# Minibinder substitutions against a Rubritalea YqgE/AlgH family protein

The surface covered by the binder was a largely hydrophobic helical stretch near the C-terminus of a YqgE/AlgH family protein from Rubritalea, together with the tail that follows it, the N-terminus and neighbouring loops. The binder had 63 residues and three helices. All structures and outcomes here came from computational prediction, not from an assay.

Target sequence: MQVPNNQVPEHKLSNNLLIADPSLLDGCFNRSVIFMLEHVPDQGSTGLILNHPTGKSVGQLISSDAFSKLAHLPVSYGGPVESDQLHFAIFEWTNNSLNCHTRISSEQAAAAMQQPGKLVRAFAGHSGWTPGQLHEELEKHAWVTDYSRQATLSHLLDENFWAESLQKISPFHHVLSLTPENPFLN

Starting binder: MSDYAFGILQDFFPEDPDDAERAVREMREIVERYQEAFPGSAFARALQSLFDRLVAYRRRRRR

Co-folded model of the target and the binder:
């Protein structure tokens, strides 16, 4: 039995999770859980950081009637690409998969707020990898992979989501989840 | 952390000897990786101490 960092085969990463290894000190990805929007081997990847709240709501960032029904939504930092752009995503559990619909209008997001089983999220920016970059990071143990679950929807803004995600992988990852944010500071 | 973390490992450590030996080997590799990544850090030292404690505990119980 090995200590499994790669629960998900690399060709199946889309719609599943990357969990930052505690050794990953990259500023914007430290202690992150990323939902993979698309991963095509040798073509590059995109994703959304799920668990880095900005501390702002849509209404605090945009004063417009077009967004009035969405004003209360918290905004999460989705990643460094186009980080000054606000966008919406709809998550839902269908066909035993967590699915995410991006590039939706504010009207589509507002309508989805009324639909059971759909979770509307607001993000600033997104995450991207060039071809081969994610593969190299996986080979260097920067990420632990895991399948998304229906329960994933309930954890999207939880401060403990990163540690809880690791705790579910193995006892060793549970111990690793006790790492301070900066290991040199105690 | 040390006592709490050790309790986690004791409670879930494999009972089968071959699985246990593999787990120790894999854990050693992780500890070494952290020593290389964070040389001299308090966390790397704590993780090493935890691993050494686990190895010692297993030797006492394998007699």
């Amino acid at each position: 039995m090995q200590v499994p960092n790669n629960q998900v085969p690399e060709h199946k990463l889309s719609n599943n999770l990357l969990i930052a290894d505690p050794s990953l000190l990259d500023g914007c990805f430290n202690r992150s859980v990323i939902f993979m929007l698309e991963h095509v081997p040798d073509q590059g990847s995109t994703g959304l950081i799920l668990n880095h709240p900005t501390g702002k709501s849509v209404g605090q960032l945009i004063s417009s009637d077009a967004f009035s029904k969405l004003a209360h939504l918290p905004v999460s930092y989705g990643g460094p690409v186009e980080s000054d752009q606000l966008h919406f995503a709809i998550f839902e559990w269908t066909n035993n998969s967590l699915n995410c619909h991006t590039r939706i209008s504010s009207e589509q997001a507002a309508a989805a707020m009324q639909q059971p089983g759909k979770l509307v999220r607001a993000f600033a920016g997104h995450s991207g990898w060039t071809p081969g970059q994610l593969h190299e990071e996986l080979e260097k143990h920067a990420w632990v992979t895991d399948y998304s679950r229906q329960a994933t929807l309930s954890h999207l803004l939880d401060e403990n989501f990163w540690a809880e995600s690791l705790q579910k992988i193995s006892p060793f990852h549970h111990v690793l989840s006790l790492t301070p944010e900066n290991p040199f500071l105690n | 952390m040390s006592d709490y973390a050790f309790g986690i490992l004791q409670d879930f450590f494999p009972e089968d000897p071959d699985d246990a030996e593999r787990a120790v080997r894999e854990m050693r590799e992780i500890v070494e990786r952290y020593q290389e990544a964070f040389p001299g850090s308090a966390f790397a030292r704590a993780l090493q101490s935890l691993f050494d404690r686990l190895v010692a505990y297993r030797r006492r119980r394998r007699r």

At the start, binder helix 1 laid I8, L9 and F12 against target P171. Helix 2 placed M27 on target F172 and reached target D21 through R33 and Y34. The following loop and helix 3 covered the target's tail around P183 and F184. Each candidate was made by substituting binder residues in the best design so far.

## 1. R22->S/Y34->T

In the R22->S/Y34->T variant, the binder's predicted hold on the target was weaker, and no reliable pose emerged. Binder R22 had only grazed target Q2, but Y34 had hydrogen-bonded to target D21 and the S23 backbone while packing against P22, S23 and L176. Threonine cannot match that reach, making it the likelier cause.

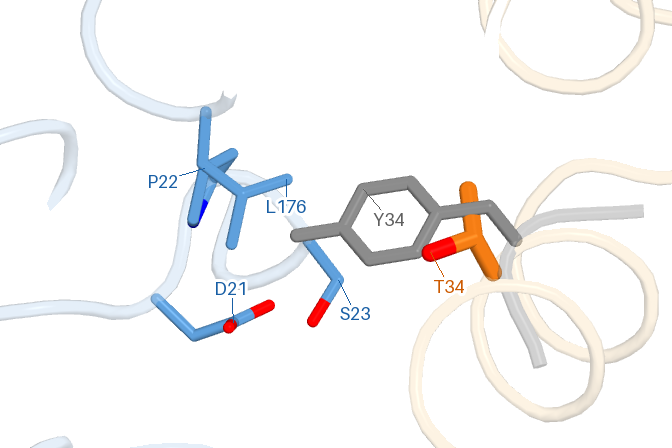
Y34->T near target D21, P22, S23 and L176, with the old side chain gray, the new one orange and target residues blue. Only one of the repeated predictions is pictured each time, with dashes for its possible hydrogen bonds; the discussion ignores those that don't recur across predictions.

## 2. L9->I/R22->Y/L50->Y

The binding outlook for L9->I/R22->Y/L50->Y was likely negative. Binder I9 kept target F172 and V175 but lost P171, perhaps because isoleucine branches closer to the backbone. Y22 reached target V3 as binder E26 stopped packing there, and Y50 stayed on target V175. No single cause stood out.

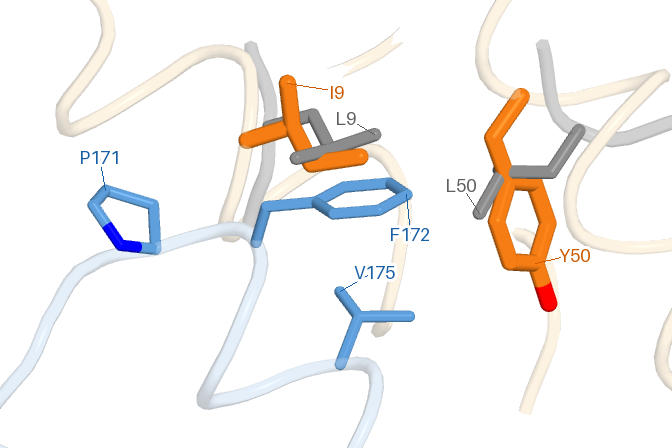
L9->I and L50->Y with target P171, F172 and V175.

## 3. Y4->T/D19->V/E26->V

Following Y4->T/D19->V/E26->V, the complex showed impaired predicted binding and could not be placed confidently. Binder Y4 and D19 had been marginal contacts, whereas E26 had packed on target V3 and hydrogen-bonded to its backbone. Valine's side chain cannot make that bond, which may have loosened the target's N-terminus.

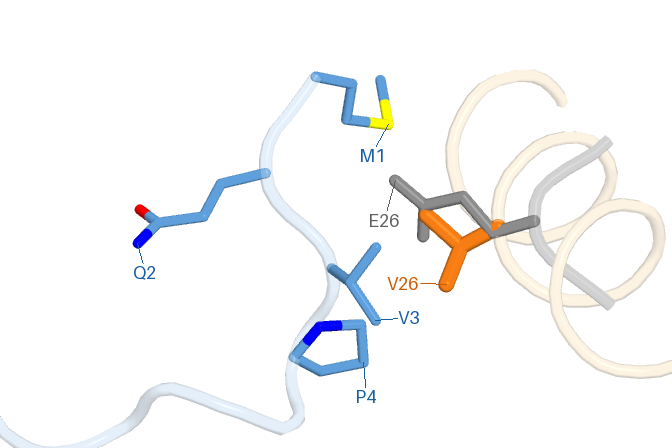
E26->V beside target M1, Q2, V3 and P4.

## 4. P39->Y/L50->Y

Swapped into the best design so far, P39->Y/L50->Y severely impaired predicted binding, leaving the pose uncertain. Binder P39 had only brushed target F184, but proline may have shaped the loop. Tyrosine in place of L50, which had rested on target V175, had now appeared in two weaker candidates, though never alone.

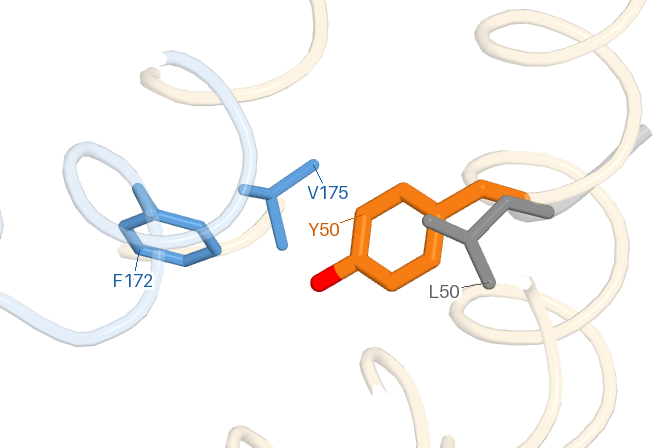
L50->Y next to target F172 and V175.

## 5. Y4->K/P39->N

Y4->K/P39->N weakened predicted binding and gave no dependable pose. Binder Y4 had lain at the fringe of target H174 and L178, and P39 at the fringe of target F184. Such light contacts hardly explained the result, although losing proline's rigidity was again a possibility.

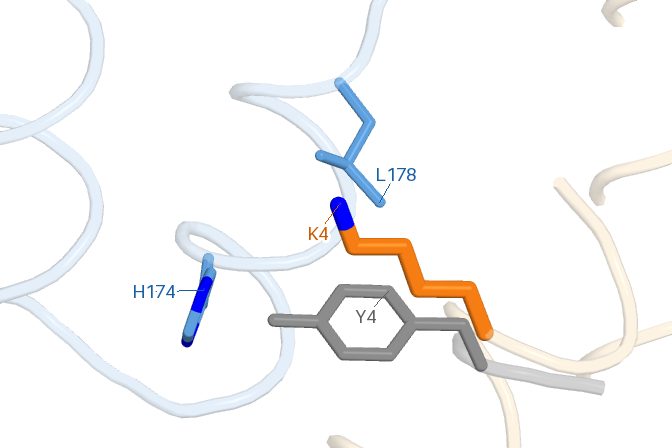
Y4->K near target H174 and L178.

## 6. S49->A/F51->Y

In the S49->A/F51->Y variant, the modelled hold on the target was about the same. Neither helix 3 position touched the target consistently, before or after. Binder E26 picked up target F172 and binder F43 picked up target L176, without evident benefit.

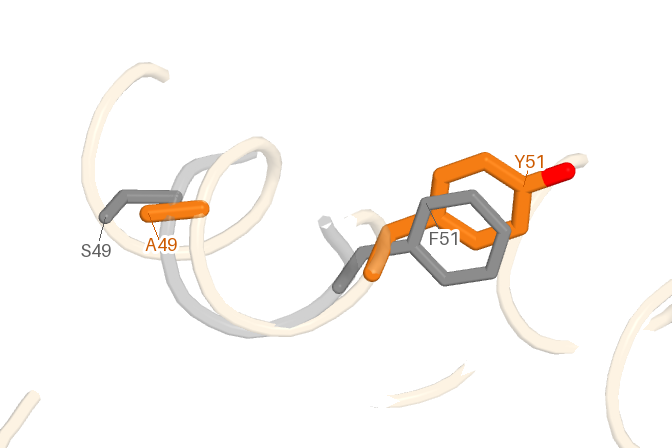
S49->A and F51->Y, with no target residue close enough to draw.

## 7. I30->V/A42->N

For I30->V/A42->N, the binding outlook was likely neutral. The shorter binder V30 kept target L176 and exchanged V3 for F172. Binder N42 hydrogen-bonded to target N186, which alanine had only skimmed, and binder F43 gained a backbone hydrogen bond with target P183. The added polar contacts brought no clear net gain, so neither substitution was kept.

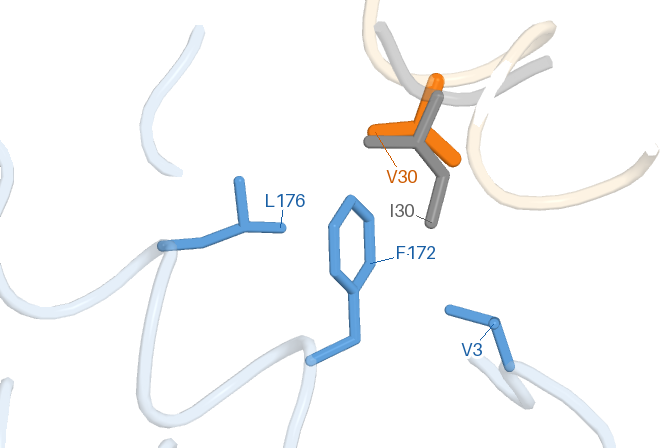
I30->V among target V3, F172 and L176.

## 8. M27->F/A37->L

Following M27->F/A37->L, the complex showed improved predicted binding. Binder F27 packed on target F172 as methionine had, plausibly giving that ring a broader, more rigid partner. L37 just reached target S23 and F184, where alanine had made no steady contact. Either could have contributed, and both were carried forward.

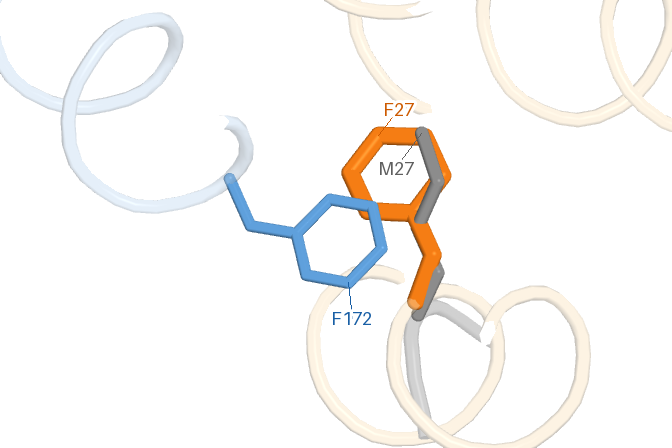
M27->F against target F172.

## 9. I8->S/L37->Q/F38->W

Introduced into the new best design, I8->S/L37->Q/F38->W sharply reduced predicted binding, and no trustworthy pose remained. Binder I8 had covered target P171, H174 and V175, a surface poorly suited to a small polar serine. Tryptophan may have crowded the site of binder F38 among target S23, L25, P183 and F184, while glutamine made the lightly engaged position 37 polar.

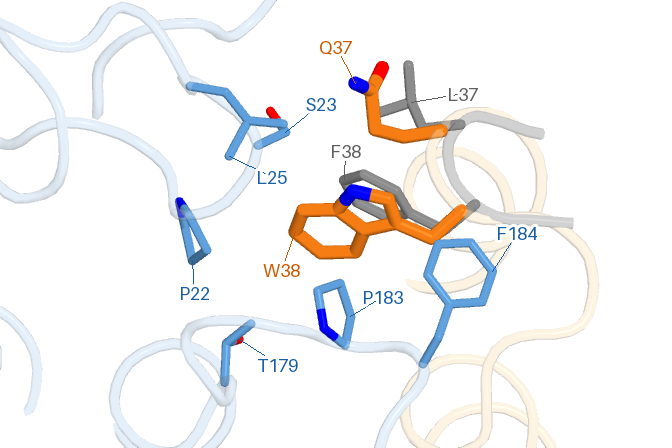
F38->W and L37->Q with target P22, S23, L25, T179, P183 and F184.

## 10. A23->V/F38->L

A23->V/F38->L improved predicted binding. Binder V23 packed against target F172, which alanine had scarcely reached, and binder F12 joined it there. L38 gave up target L25 but retained S23, P183 and F184, so an aromatic ring appeared unnecessary at that position. Fuller burial of target F172 may have outweighed losses such as binder Y34's hydrogen bond to the target S23 backbone. This pair also entered the best design so far.

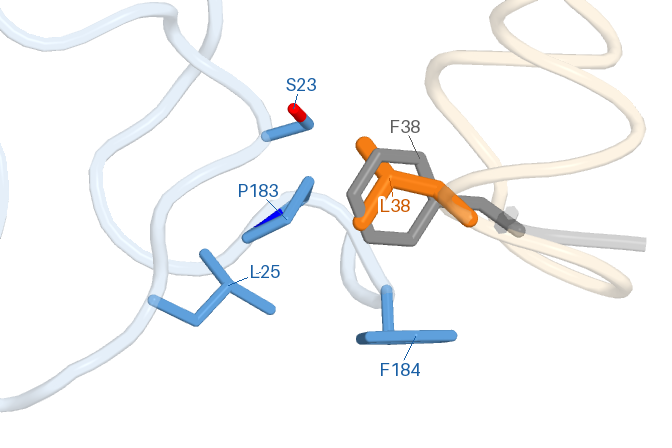
F38->L among target S23, L25, P183 and F184.

## 11. L9->I/F12->M/L37->H

In the L9->I/F12->M/L37->H variant, the predicted hold was much weaker. Binder I9 lost target F172 and kept only V175, while M12 preserved phenylalanine's contacts with target P171 and F172. H37 merely grazed target S23 and K140, whereas leucine had packed on S23. Isoleucine at position 9 had again covered less of the target helix, though its share of the decline was not isolated.

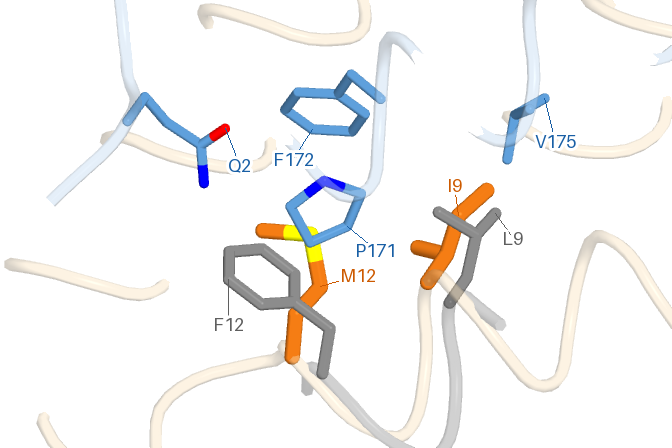
F12->M and L9->I with target Q2, P171, F172 and V175.

## 12. R33->H/L50->I

The R33->H/L50->I outlook was for roughly unchanged binding. Binder H33 still packed on target H141 but lacked arginine's salt bridge to target D21. I50, like leucine, made only glancing contact with target V175. The salt bridge therefore seemed dispensable in this setting, and the previous design was retained.

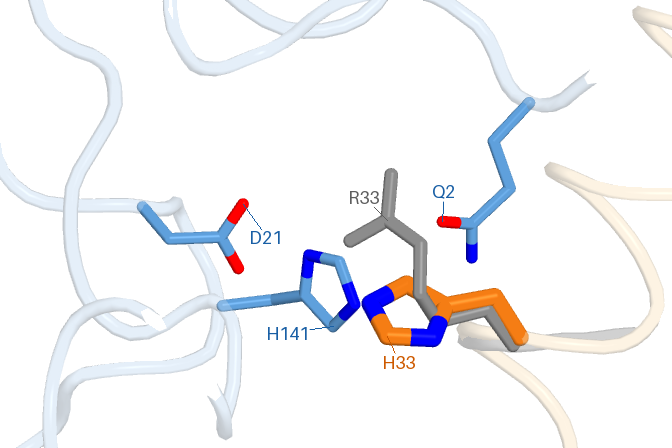
R33->H near target Q2, D21 and H141.

## 13. F27->L/I30->V

Following F27->L/I30->V, predicted binding was impaired. Both smaller side chains still met target F172, but binder V30 lost target L176, and binder L9, F12 and V23 all lost F172. Since I30->V had been tolerated in candidate 7, the loss of the ring at position 27 was a reasonable suspect, although the background differed.

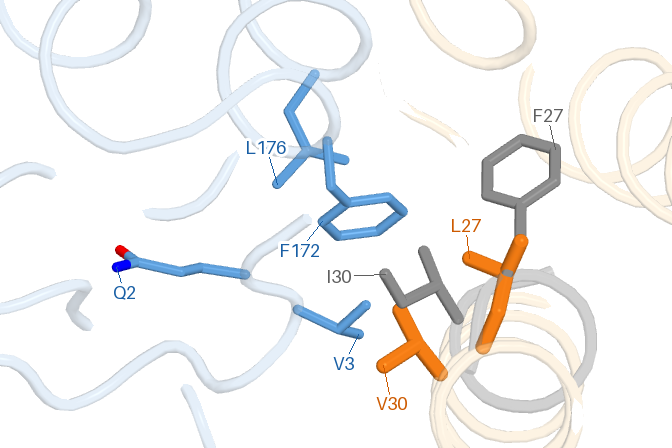
I30->V and F27->L with target Q2, V3, F172 and L176.

## 14. Y4->W/G40->A

Placed in the best design so far, Y4->W/G40->A greatly impaired predicted binding and left the arrangement unresolved. Binder Y4 had by now been packing on target L178, where tryptophan may have been too bulky. G40 had hardly touched target F184, but glycine permits loop conformations that alanine disfavours.

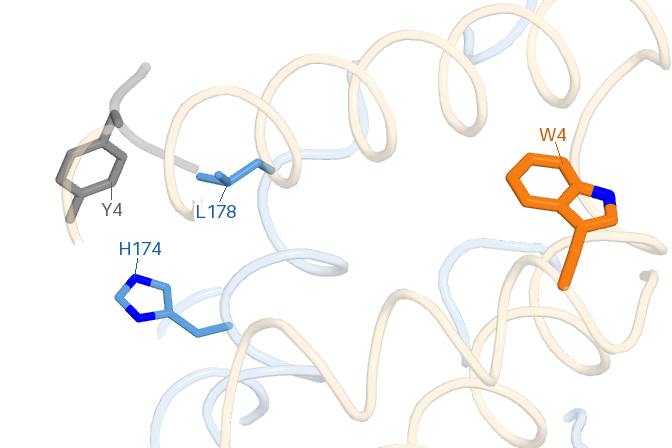
Y4->W near target H174 and L178, with the variant laid onto the earlier design's pose.

## 15. I8->F/L9->Y/L50->G

I8->F/L9->Y/L50->G weakened predicted binding drastically, with no convincing pose. Binder I8 and L9 had together covered target P171, F172, H174 and V175, and aromatic rings may not have fitted between the helices. L50 had been peripheral to target V175, but glycine could have destabilised binder helix 3.

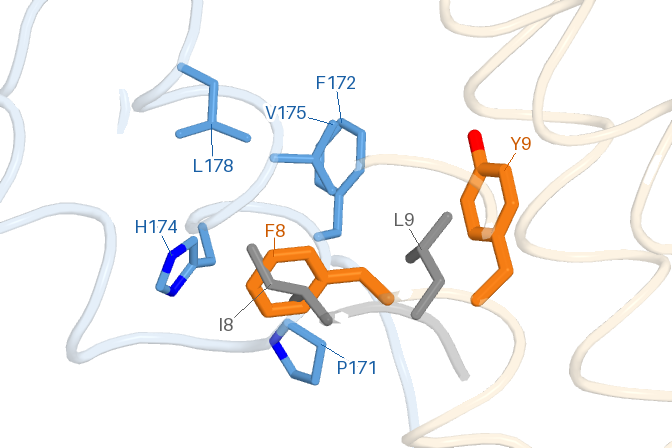
I8->F and L9->Y with target P171, F172, H174, V175 and L178.

## 16. I8->S/S41->I

In the I8->S/S41->I variant, the computed hold was far weaker and the pose was uncertain. As in candidate 9, serine removed the hydrophobic side chain that had covered target P171, H174 and V175. Binder S41 had packed on target F184, and a branched isoleucine might also have disturbed that loop.

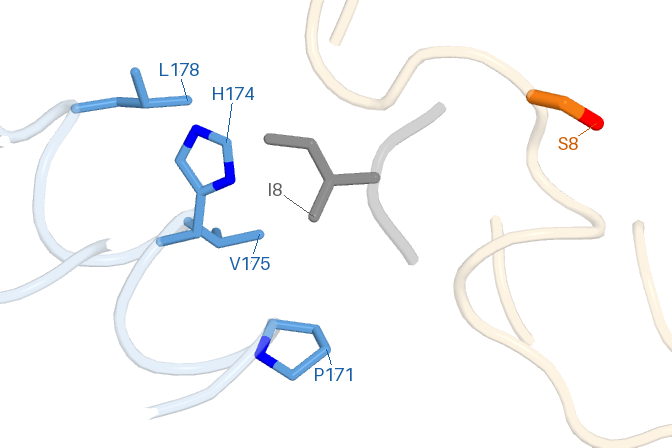
I8->S near target P171, H174, V175 and L178, with the variant laid onto the earlier design's pose.

## 17. Y4->E/L50->V/R59->E

The binding outlook for Y4->E/L50->V/R59->E was likely positive, and all three substitutions were kept. Binder E4 packed on target L178 as tyrosine had, V50 lost leucine's slight contact with target V175, and position 59 remained off the interface. Binder A5 regained target V175, but binder I30 and L47 lost target L176. The contacts did not explain the gain; the binder's more negative charge was one untested possibility.

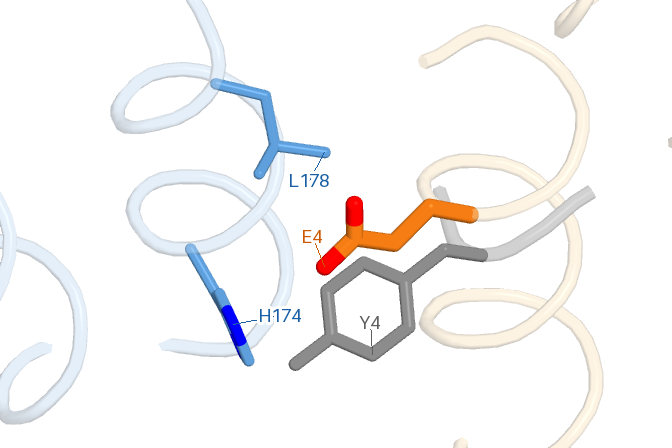
Y4->E beside target H174 and L178.

## What this target wants from a binder

Candidate 17 was the best design overall, with a confidently modelled interface and far better predicted binding than the start. It carried Y4->E, A23->V, M27->F, A37->L, F38->L, L50->V and R59->E.

Final binder: MSDEAFGILQDFFPEDPDDAERVVREFREIVERYQELLPGSAFARALQSVFDRLVAYRERRRR

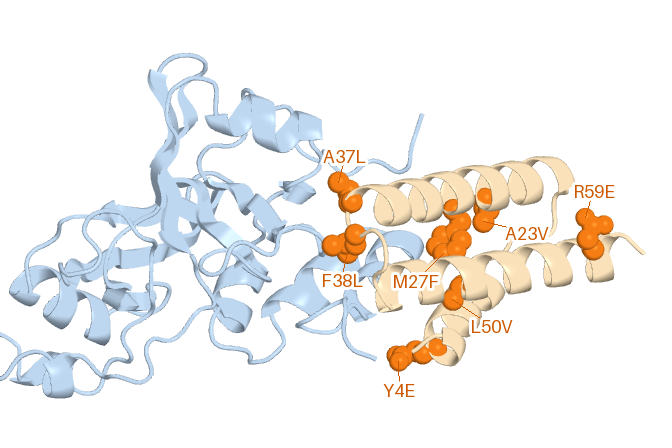
The whole final complex, with the target pale blue, the binder pale orange and side chains that differ from the start as orange spheres.

The predictions favoured close hydrophobic coverage of target P171, F172 and V175. Binder I8 and L9 supplied medium aliphatic side chains, F12 covered P171, and V23, F27 and I30 joined L9 around F172, with an aromatic ring apparently preferred at position 27.

At the edges, the favoured design kept binder Y34 hydrogen-bonded to target D21 and binder E26 against target V3, while the salt bridge from binder R33 appeared optional. Binder L37 and L38 packed on target S23, and L38, S41 and F43 met the target's tail at P183 and F184, supported by backbone hydrogen bonds.

The predictions argued against serine at binder position 8, isoleucine at 9, aromatics at both together, short side chains at 26 or 34, polar residues at 37, tryptophan at 4 or 38, and tyrosine or glycine at 50. They also favoured leaving the binder's P39, G40 and S41 loop intact. Every substitution had been tested in combination, so these preferences remained inferences.